The target is a protein often found in actinomycetes, whose gene clusters with those for signal peptidase and/or RNase HII. The sequence used here may be a single domain of it.

Target sequence: MSAEDLEKYETEMELQLYREYRDVVGLFSYVIETERRFYLANEYKIEVRNTADGEVFFELSLRDAWVWDMFRPARFVKNVRVVTFKDVNVEELTKAEL

The site is made mostly of strands and their adjoining loops, with arginines, lysines and acidic residues set among valines. The binder is an antibody Fv with a heavy chain (HC) and a light chain (LC), numbered sequentially along each chain rather than by an antibody scheme.

Starting design: VH: QVQLQESGPGLVKPSETLSLTCTVSGGSISSGWDDWGWIRQPPGKGLEWIGSIFYSGRTYYNPSLKSRVTISVDTSKNQFSLKMNSMTAADTAVYYCAREKLIPTDEDETLDNYYFDYWGQGTLVTVSS VL: QSALTQPPSVSGAPGQRVAISCTGSSAIFGAGHAIHWYQQLPRTAPKLLIYGNSNRPSGVPDRFSGSQSGTSASLVITGLQPEDEADYFCQSLYSDTDSDVFGTGTKVTVL

A model of the two together, with the target as the first chain:
């Protein structure tokens, strides 16, 4: 497979990932962003932890999640656990207005 | 230390419904981020996962059993329960309850990797006239 | 049929090394799911032995070790002891049905 063929293939995968995201985003309550990547989820938990040397890190847990990853064959996952020394951004999605 | 104990009848007639309860002590169903599972083992055979429940009431079932299984949780009693309809002789087994955890990770991300760290002693259920 | 296959039995003399394989489809190994191992002594409940391919819980002797490579995982017991005579099961997640699955089980006999 040539380099041009591979780049075109990846561009199509990115477009399909974006279309899937648009189709599923309404099913979730939260958008979560980490240094690693972007997630959708219905439940989350953030715990502040310390290493033995006293360095602070975050343990993020998600349930009923969707993972922004064009190379993953199954993007819906029941549980995600992320460990990071960087900030975690969580936004609540607005559902139907009442 | 978390402990689990199964309770329920040891004998069930064919076509009737099995009802089992697991009582959790030394820990709380509602304060954890764990799932709570049922596993069975026919005499002399291997282990089969039946299903699991999260404290919110969310359930996950083995597709081969889903049509006749209901798992429920009562957080006020720190218990979760199994109902299995239409029992047959093939359902004779030891039934276990267990705590199901997502693996702790040294890596920066873990997706859907579960194991069972604490098990009940098991209860034999015989399906017989 | 289980998605995880183990040999029905293995045997060894005290002090020897035995290995138990656990093999499965890309729906488990290709999906990146870890393999966990349980020991079941006669007439007892299973007990967690190894989780996350290679991690030992507190209280599990270091003669038990696990590894995973390709479509196969392995549990190794070195310095085999009489009390190691038991059934051993691997377990993982089968991504096609999003189900917890146990291996077919291996009986370890100490000669």
């Amino acid at each position: 497979m040539s380099a041009e063929d591979l780049e075109k293939y990846e561009t199509e995968m990115e477009l399909q990932l974006y279309r899937e995201y648009r189709d599923v985003v309404g099913l979730f309550s939260y958008v979560i962003e980490t240094e690693r990547r972007f997630y959708l989820a219905n439940e989350y938990k953030i715990e502040v932890r310390n290493t033995a040397d006293g360095e602070v890190f975050f343990e993020l847990s998600l349930r009923d999640a969707w993972v922004w990853d064009m190379f993953r064959p199954a993007r819906f996952v029941k549980n995600v656990r992320v460990v990071t020394f960087k900030d975690v951004n969580v936004e609540e999605l607005t559902k139907a207005e009442l | 230390q978390v402990q689990l104990q199964e309770s329920g009848p040891g004998l069930v007639k064919p076509s009737e419904t099995l009802s089992l309860t697991c009582t959790v002590s030394g820990g709380s169903i509602s304060s954890g981020w764990d799932d709570w599972g049922w596993i069975r083992q026919p005499p002399g055979k291997g282990l089969e996962w039946i299903g699991s429940i999260f404290y919110s009431g969310r359930t996950y079932y083995n597709p081969s059993l889903k049509s006749r299984v209901t798992i429920s949780v009562d957080t006020s009693k720190n218990q979760f329960s199994l109902k299995m309809n239409s029992m047959t002789a093939a359902d004779t087994a030891v039934y276990y309850c267990a705590r199901e955890k997502l693996i702790p990770t040294d890596e920066d991300e873990t997706l859907d990797n579960y194991y069972f760290d604490y098990w009940g002693q098991g209860t034999l259920v015989t399906v017989s006239s | 049929q289980s998605a995880l296959t183990q040999p029905p039995s293995v045997s060894g003399a005290p002090g020897q090394r035995v290995a138990i394989s656990c093999t499965g489809s890309s729906a488990i190994f290709g999906a990146g799911h870890a393999i966990h191992w349980y020991q079941q002594l006669p007439r007892t409940a299973p007990k967690l032995l190894i989780y996350g391919n290679s991690n030992r819980p507190s209280g599990v002797p270091d003669r038990f070790s696990g590894s995973q490579s390709g479509t196969s995982a392995s549990l190794v017991i070195t310095g085999l002891q009489p009390e190691d005579e038991a059934d051993y099961f691997c377990q993982s997640l089968y991504s096609d049905t999003d189900s917890d699955v146990f291996g077919t089980g291996t009986k370890v006999t100490v000669l």

Every structure and binding outcome here is a computational prediction, not a measurement. Each design is made from, and compared with, the best one so far, called the working design.

## Design 1: HC position 56

Q: HC Ser56, in CDR-H2, just brushes target Glu43. Would Ser56Asp help or hurt the predicted interaction?

A: It is predicted to hurt, and is dropped. The model cannot place this design reliably, so there are no new contacts to read. Repulsion between the added carboxylate and Glu43 is a plausible cause.

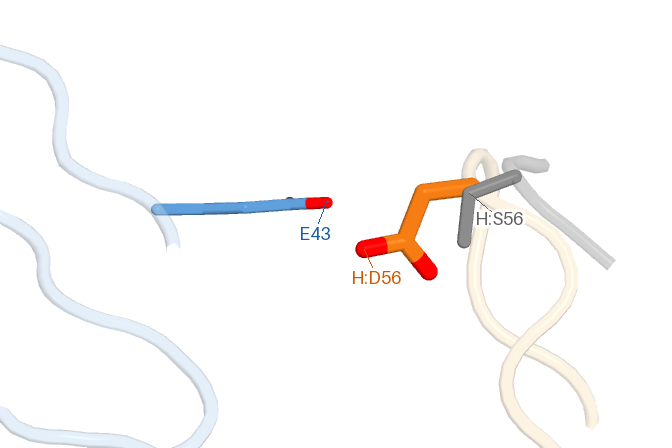
HC Ser56Asp, laid onto the earlier design's pose beside target Glu43, with the old side chain gray, the new one orange and the target blue. Each close-up shows one of several predicted models, with close polar atoms joined by dashes; some don't hold up in repeat predictions, and the text doesn't count them.

## Design 2: HC positions 58 and 102

Q: HC Arg58, in CDR-H2, forms a salt bridge with target Asp64, while HC Leu102, in CDR-H3, rests against target Asn79 and Arg81. Imagine a version differing only by Arg58Phe/Leu102Phe. How would its affinity compare?

A: Predicted affinity is lower, and the pair is discarded. The pose is uncertain. Phenylalanine cannot keep the salt bridge and may crowd position 102, but the two effects cannot be separated.

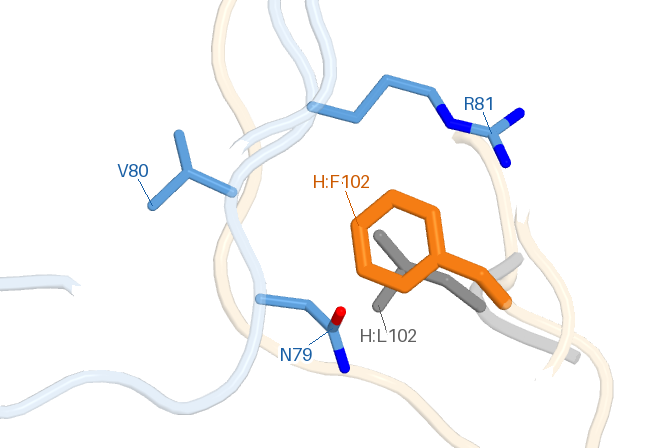
HC Leu102Phe with target Asn79, Val80 and Arg81.

## Design 3: HC position 54

Q: HC Phe54, in CDR-H2, lies against target Arg63. Should we worry that Phe54Asp might wreck binding?

A: There is cause for concern: binding is predicted to worsen, so Phe54 stays. No dependable pose emerges. Aspartate complements arginine's charge, but probably cannot replace the broad surface of a ring.

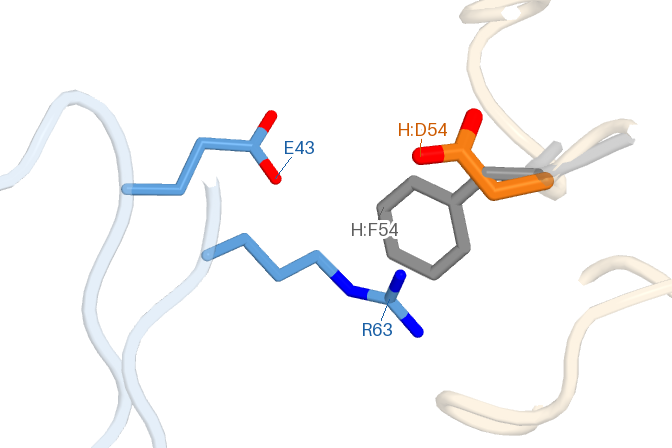
HC Phe54Asp with target Glu43 and Arg63.

## Design 4: HC position 111

Q: HC Leu111, in CDR-H3, touches target Arg72 and Val80. Is Leu111Ile a gain-of-affinity replacement?

A: Yes, predicted affinity improves, and this becomes the working design. Isoleucine keeps those contacts and also reaches target Val77. Branching nearer the backbone seems to fit this hydrophobic patch better, with no change in size.

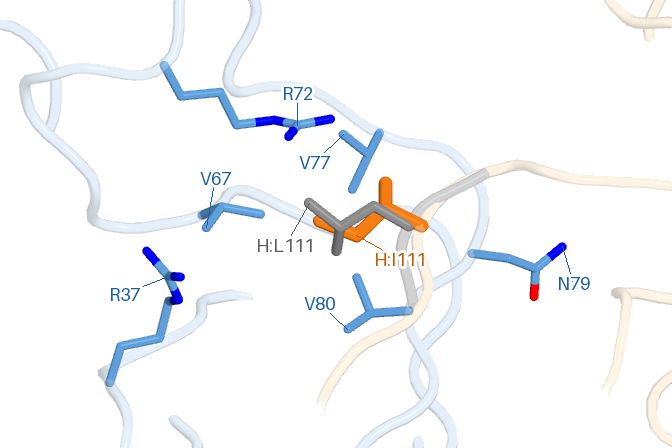
HC Leu111Ile among target residues including Arg72, Val77 and Val80.

## Design 5: HC position 60

Q: HC Tyr60, in CDR-H2, hydrogen-bonds to target Arg63 and leans on target Lys78. Suppose Tyr60Trp were introduced. What would happen to binding?

A: It is predicted to weaken greatly, and Tyr60 is retained. Tryptophan is bulkier and lacks the hydroxyl, which may matter in this setting, but without a trustworthy pose the cause stays open.

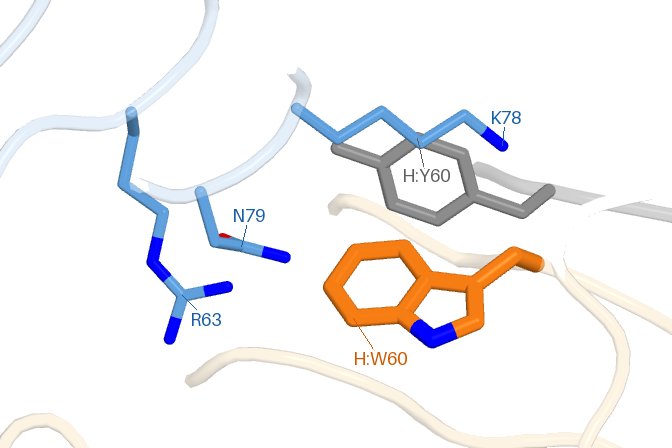
HC Tyr60Trp with target Arg63, Lys78 and Asn79.

## Design 6: HC position 58

Q: HC Arg58 lies against target Asp64 and pairs with its charge. Is the binder improved by Arg58Gly?

A: It appears not; predicted binding is far worse, and the replacement is dropped. The model settles on no clear pose. Glycine removes the salt bridge and may loosen the loop. Both designs lacking Arg58 lose ground, which suggests that the charge pair matters.

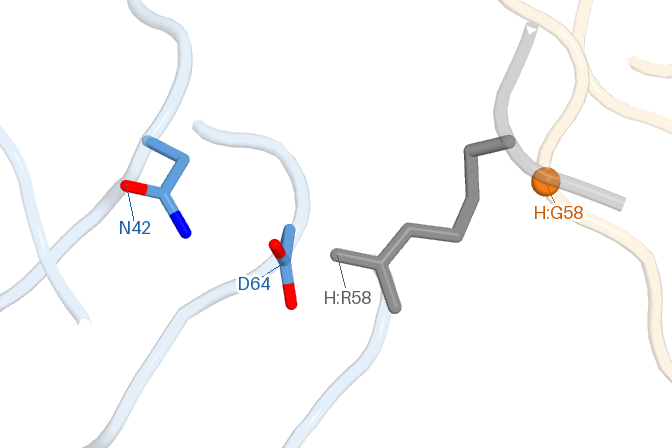
HC Arg58Gly with target Asn42 and Asp64.

## Design 7: HC positions 104 and 114

Q: In CDR-H3, HC Pro104 makes no lasting contact with the target, and HC Tyr114 sits against target Lys78 and Asn79. Would Pro104Thr/Tyr114Leu help or hurt?

A: It is predicted to help, and both replacements enter the working design. Thr104 grazes target Arg81, while Leu114 keeps the contact with Lys78 but not Asn79. Removing proline may free the loop, or leucine may suit lysine's hydrocarbon stem. Neither can be credited alone.

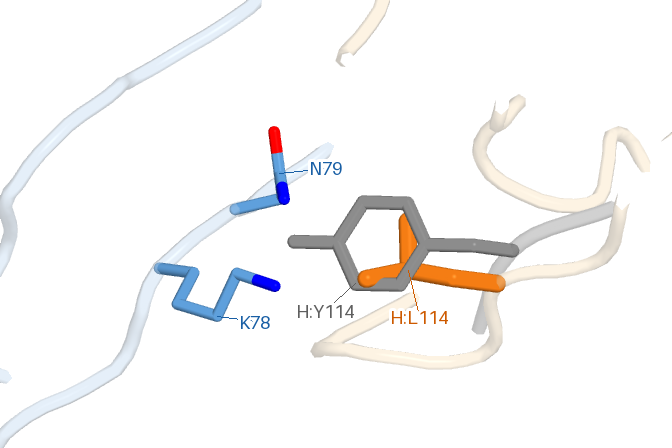
HC Tyr114Leu with target Lys78 and Asn79.

## Design 8: HC positions 56 and 60

Q: HC Ser56 lightly touches target Glu43, and HC Tyr60 now just rests on target Lys78. Imagine a version differing only by Ser56Ala/Tyr60Trp. How would its affinity compare?

A: Predicted affinity is roughly unchanged, so the working design stands. Ala56 still skims Glu43, Trp60 meets both target Arg63 and Lys78, and the backbone of HC Trp33 gains a hydrogen bond to Arg63. Tryptophan is tolerated here, unlike in design 5, but either Ala56 or the altered CDR-H3 could be responsible.

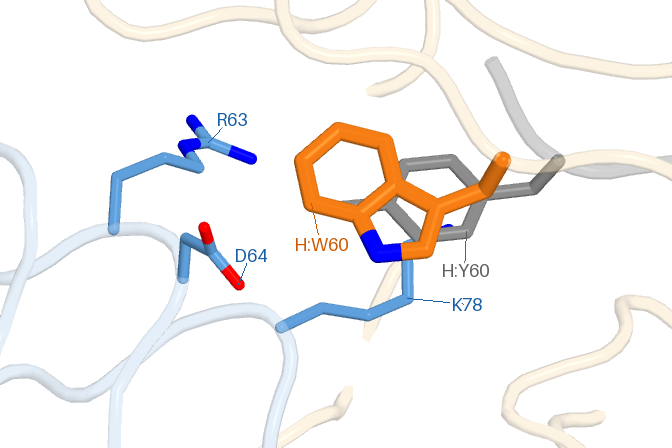
HC Tyr60Trp with target Arg63, Asp64 and Lys78.

## Design 9: HC position 110

Q: HC Thr110, in CDR-H3, shares a backbone-to-backbone hydrogen bond with target Arg81. Should we fear for binding with Thr110Tyr?

A: Yes, it is predicted to worsen sharply, and Thr110 stays. Tyrosine touches target Arg37, Val67, Arg72 and Val80 and hydrogen-bonds to target Asp69, but the pose moves. HC Thr105 takes over backbone pairing with target Arg81 and Val83, and HC Glu109 loses its salt bridge to target Arg36. The large ring apparently wins its contacts by pushing the loop out of register.

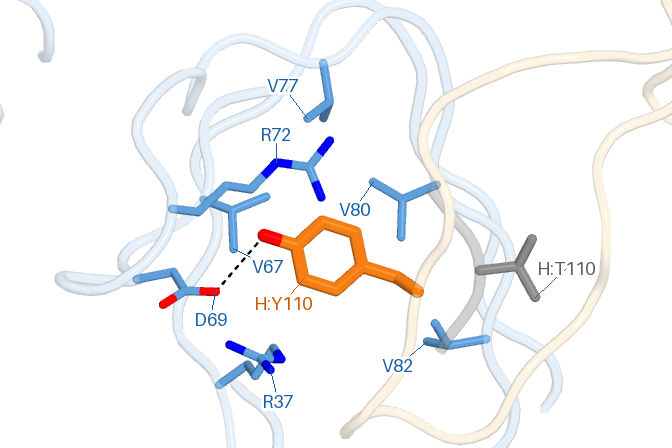
HC Thr110Tyr among target residues including Arg37, Val67, Asp69, Arg72 and Val80.

## Design 10: HC position 60

Q: HC Tyr60 lies along target Lys78. Is Tyr60Arg a gain-of-affinity replacement?

A: No, it greatly reduces predicted affinity and is set aside. Arg60 finds no stable partner, and a hydrogen bond gained between HC Asp112 and target Asn79 does not compensate. A positive side chain is probably unwelcome near target Arg63 and Lys78, where an aromatic ring can lie without repulsion.

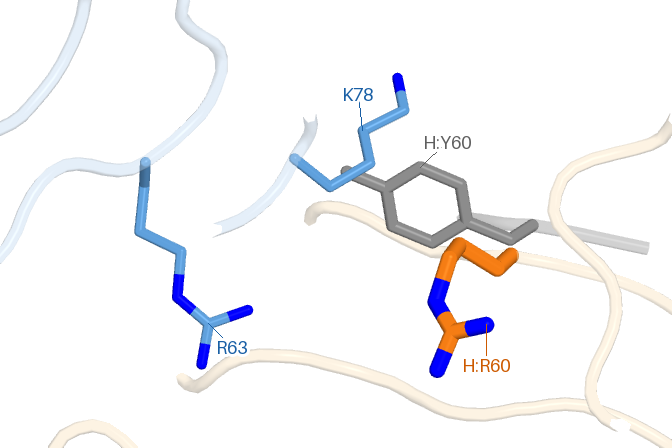
HC Tyr60Arg with target Arg63 and Lys78.

## Design 11: HC position 54

Q: HC Phe54 now contacts both target Glu43 and Arg63. Suppose Phe54Tyr were introduced. What would happen to binding?

A: Little change is predicted, and Phe54 is kept. Tyrosine holds the same contacts. In CDR-H1, HC Trp33 trades target Glu43, Tyr44 and Arg63 for Glu47 and Glu59, and the HC Ser31 backbone bonds to target Lys45. The ring seems to be what counts, with the hydroxyl adding no net benefit.

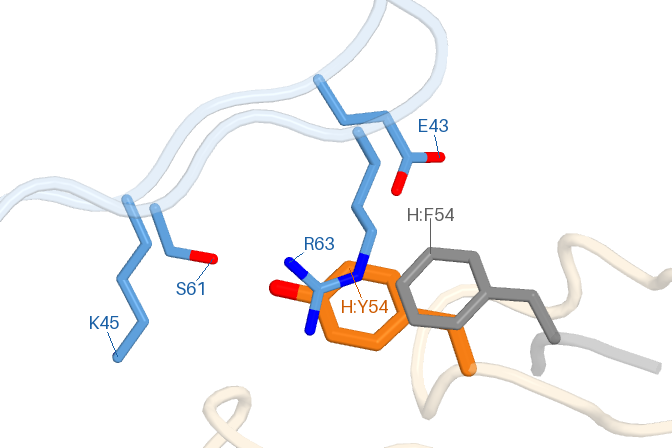
HC Phe54Tyr with target Glu43, Lys45, Ser61 and Arg63.

## Design 12: HC position 54

Q: With CDR-H3 changed since design 3, and HC Phe54 against target Glu43 and Arg63, is the binder improved by Phe54Asp?

A: It appears not; modelled binding is much worse, and Phe54 remains. Asp54 does form a salt bridge with Arg63, while the HC Trp33 backbone bonds to Arg63 and HC Tyr55 to Glu43. These polar gains evidently fail to repay the lost ring, and nearby Glu43 may repel the new charge.

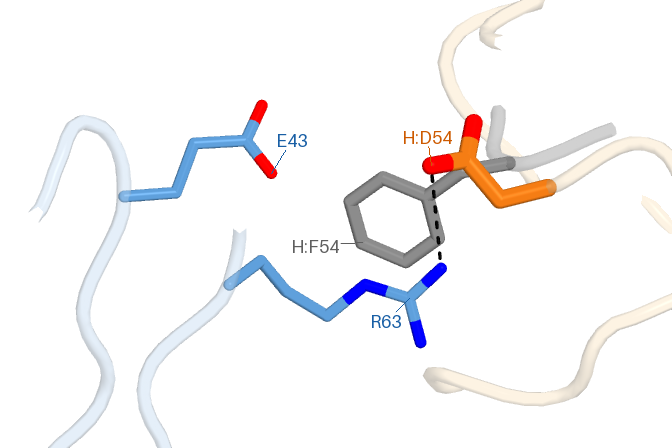
HC Phe54Asp beside target Glu43 and Arg63.

## Design 13: HC position 108

Q: HC Asp108, in CDR-H3, forms a salt bridge with target Arg36 and pairs its backbone with that of target Val83. Would Asp108Tyr help or hurt?

A: It is predicted to help, and Tyr108 joins the working design. The backbone pairing survives. Tyrosine spreads across target Glu35, Arg36, Val82, Val83 and Thr84, and hydrogen-bonds to target Thr34 and the Arg36 backbone. HC Glu109 lets go of Arg36 and settles against target Arg37. Broad packing with the loop still in register probably outweighs the lost salt bridges.

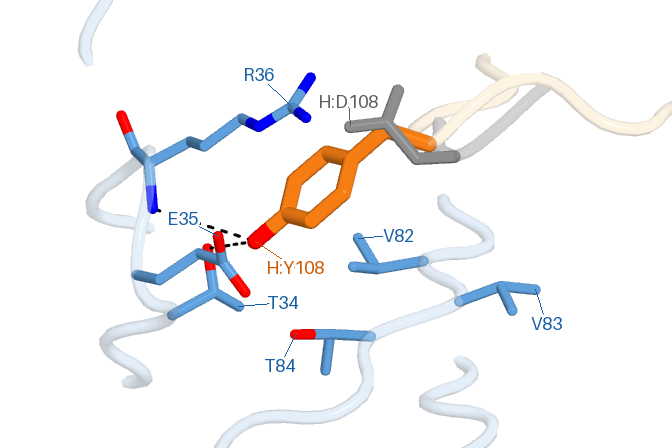
HC Asp108Tyr with target Thr34, Glu35, Arg36, Val82, Val83 and Thr84.

## Design 14: HC position 107

Q: HC Glu107, in CDR-H3, has no consistent partner on the target. Imagine a version differing only by Glu107Ser. How would its affinity compare?

A: Predicted affinity is comparable, and Glu107 stays. Serine makes only glancing contact with target Val83. This side chain probably faces mostly solvent, where its charge matters little.

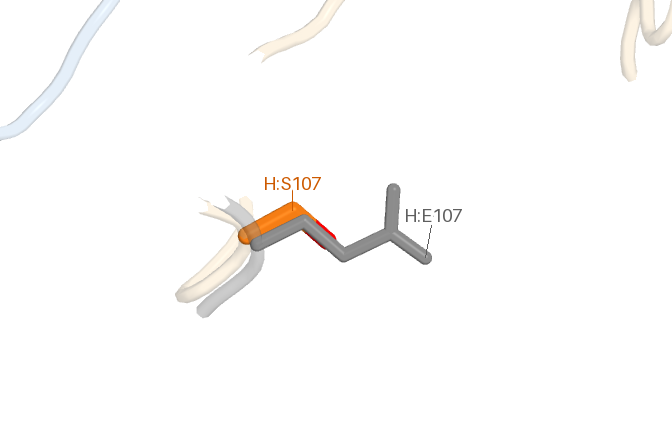
HC Glu107Ser, with no target residue near enough to be drawn.

## Design 15: HC position 104

Q: HC Thr104 only grazes target Arg81. Should we worry about Thr104Val?

A: No, it seems to leave predicted binding alone, and the working design is unchanged. Valine has nearly the same shape and touches Arg81 just as lightly, so the threonine hydroxyl appears to contribute little.

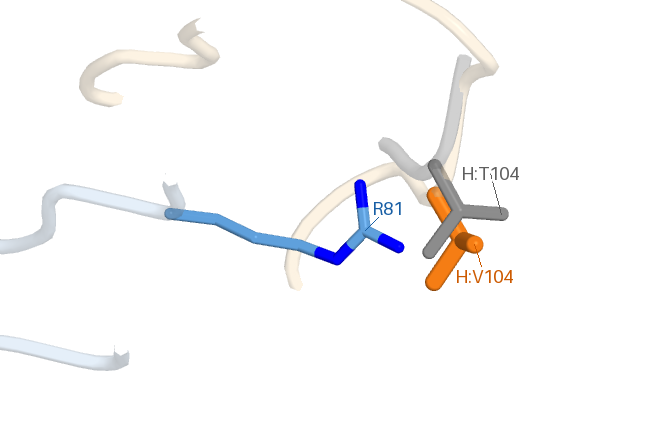
HC Thr104Val with target Arg81.

## Design 16: HC position 114

Q: HC Leu114 rests against target Lys78. Is Leu114Gly a gain-of-affinity replacement?

A: No, predicted affinity falls steeply, so Leu114 is kept. Glycine loses touch with the target, although HC Glu100 gains a salt bridge to Lys78. Tyrosine and leucine both cover that lysine, whereas glycine likely leaves a gap and a floppier loop.

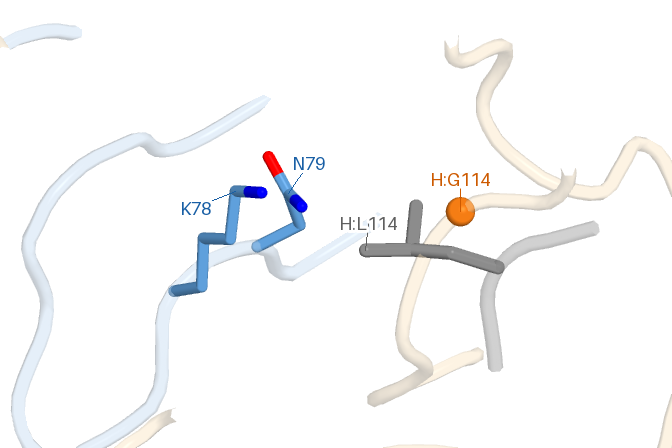
HC Leu114Gly with target Lys78 and Asn79.

## Design 17: LC position 98

Q: LC Asp98, in CDR-L3, makes no persistent contact with the target. Suppose Asp98Leu were introduced. What would happen to binding?

A: It is predicted to improve, and Leu98 is carried forward. Leucine settles against target Val77 and Lys78. Elsewhere, HC Glu100 forms a salt bridge with Lys78, and HC Arg58 adds one with target Glu43 and leans on target Arg63. An idle charge becomes a hydrophobic contact, which may also steady the neighbouring interface.

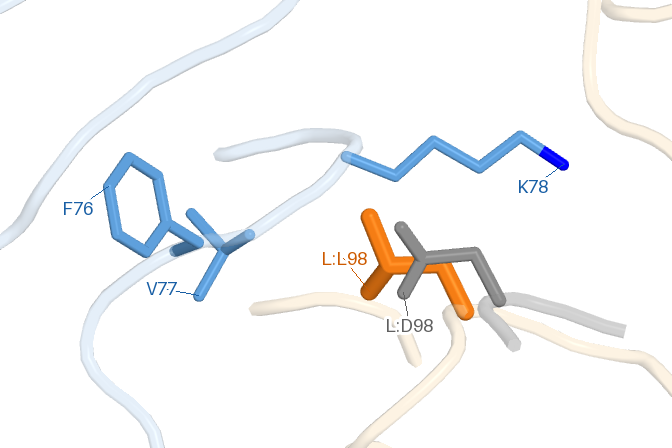
LC Asp98Leu with target Phe76, Val77 and Lys78.

## Design 18: HC position 112

Q: HC Asp112, in CDR-H3, lies against target Val77 and Lys78 and hydrogen-bonds to the backbone of target Lys78 and Asn79. Is the binder improved by Asp112Ser?

A: It appears not; predicted binding worsens, and Asp112 stays. Serine keeps the hydrogen bonds but loses the packing, and HC Trp33 loses contact with target Glu43 and Leu62. Aspartate's extra bulk, and perhaps its charge in these basic surroundings, seems to matter.

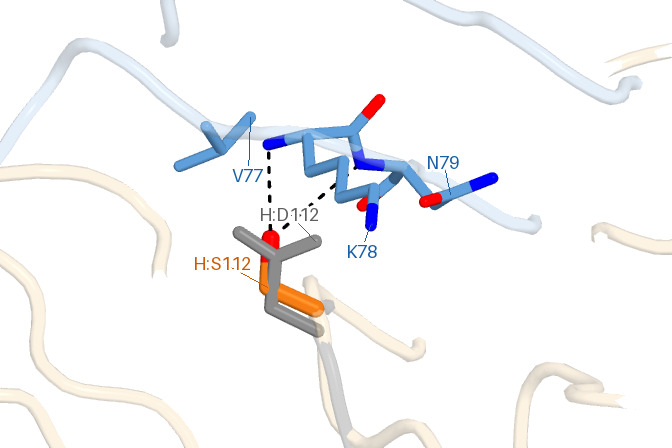
HC Asp112Ser with target Val77, Lys78 and Asn79.

## The resulting design

The best overall is design 17, carrying HC Pro104Thr/Asp108Tyr/Leu111Ile/Tyr114Leu and LC Asp98Leu. It is predicted to bind far better than the starting design, and its interface is modelled with confidence.

Final design: VH: QVQLQESGPGLVKPSETLSLTCTVSGGSISSGWDDWGWIRQPPGKGLEWIGSIFYSGRTYYNPSLKSRVTISVDTSKNQFSLKMNSMTAADTAVYYCAREKLITTDEYETIDNLYFDYWGQGTLVTVSS VL: QSALTQPPSVSGAPGQRVAISCTGSSAIFGAGHAIHWYQQLPRTAPKLLIYGNSNRPSGVPDRFSGSQSGTSASLVITGLQPEDEADYFCQSLYSDTLSDVFGTGTKVTVL

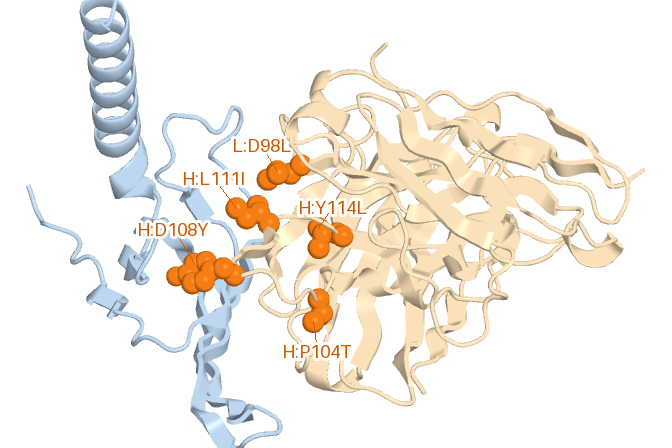
The whole final complex, with the target pale blue, the binder pale orange and side chains that differ from the start as orange spheres.

## What this target wants

The predictions favor a CDR-H3 that runs along the target's strand, with the backbones of HC 108, 110 and 112 paired to target Val83, Arg81 and Asn79. Within that register they favor tyrosine at HC 108, a compact threonine at HC 110, isoleucine at HC 111 and aspartate at HC 112. Around target Val77 and Lys78 they favor hydrophobic cover, supplied by leucines at HC 114 and LC 98.

In CDR-H2, they favor an aromatic ring at HC 54 against target Arg63, a small neutral residue at HC 56, arginine at HC 58 for target Asp64 and Glu43, and tyrosine at HC 60. HC Trp33, Asp35, Glu100 and Glu109 also contribute to the modelled interface but are never varied, while HC 104 and 107 tolerate the replacements tried.

The predictions argue against aspartate at HC 54 or 56, arginine at HC 60, glycine at HC 58 or 114, and a bulky ring at HC 110. Although the site is rich in charge, close packing that preserves the backbone pairing tends to fare better in these models than simply adding an opposite charge.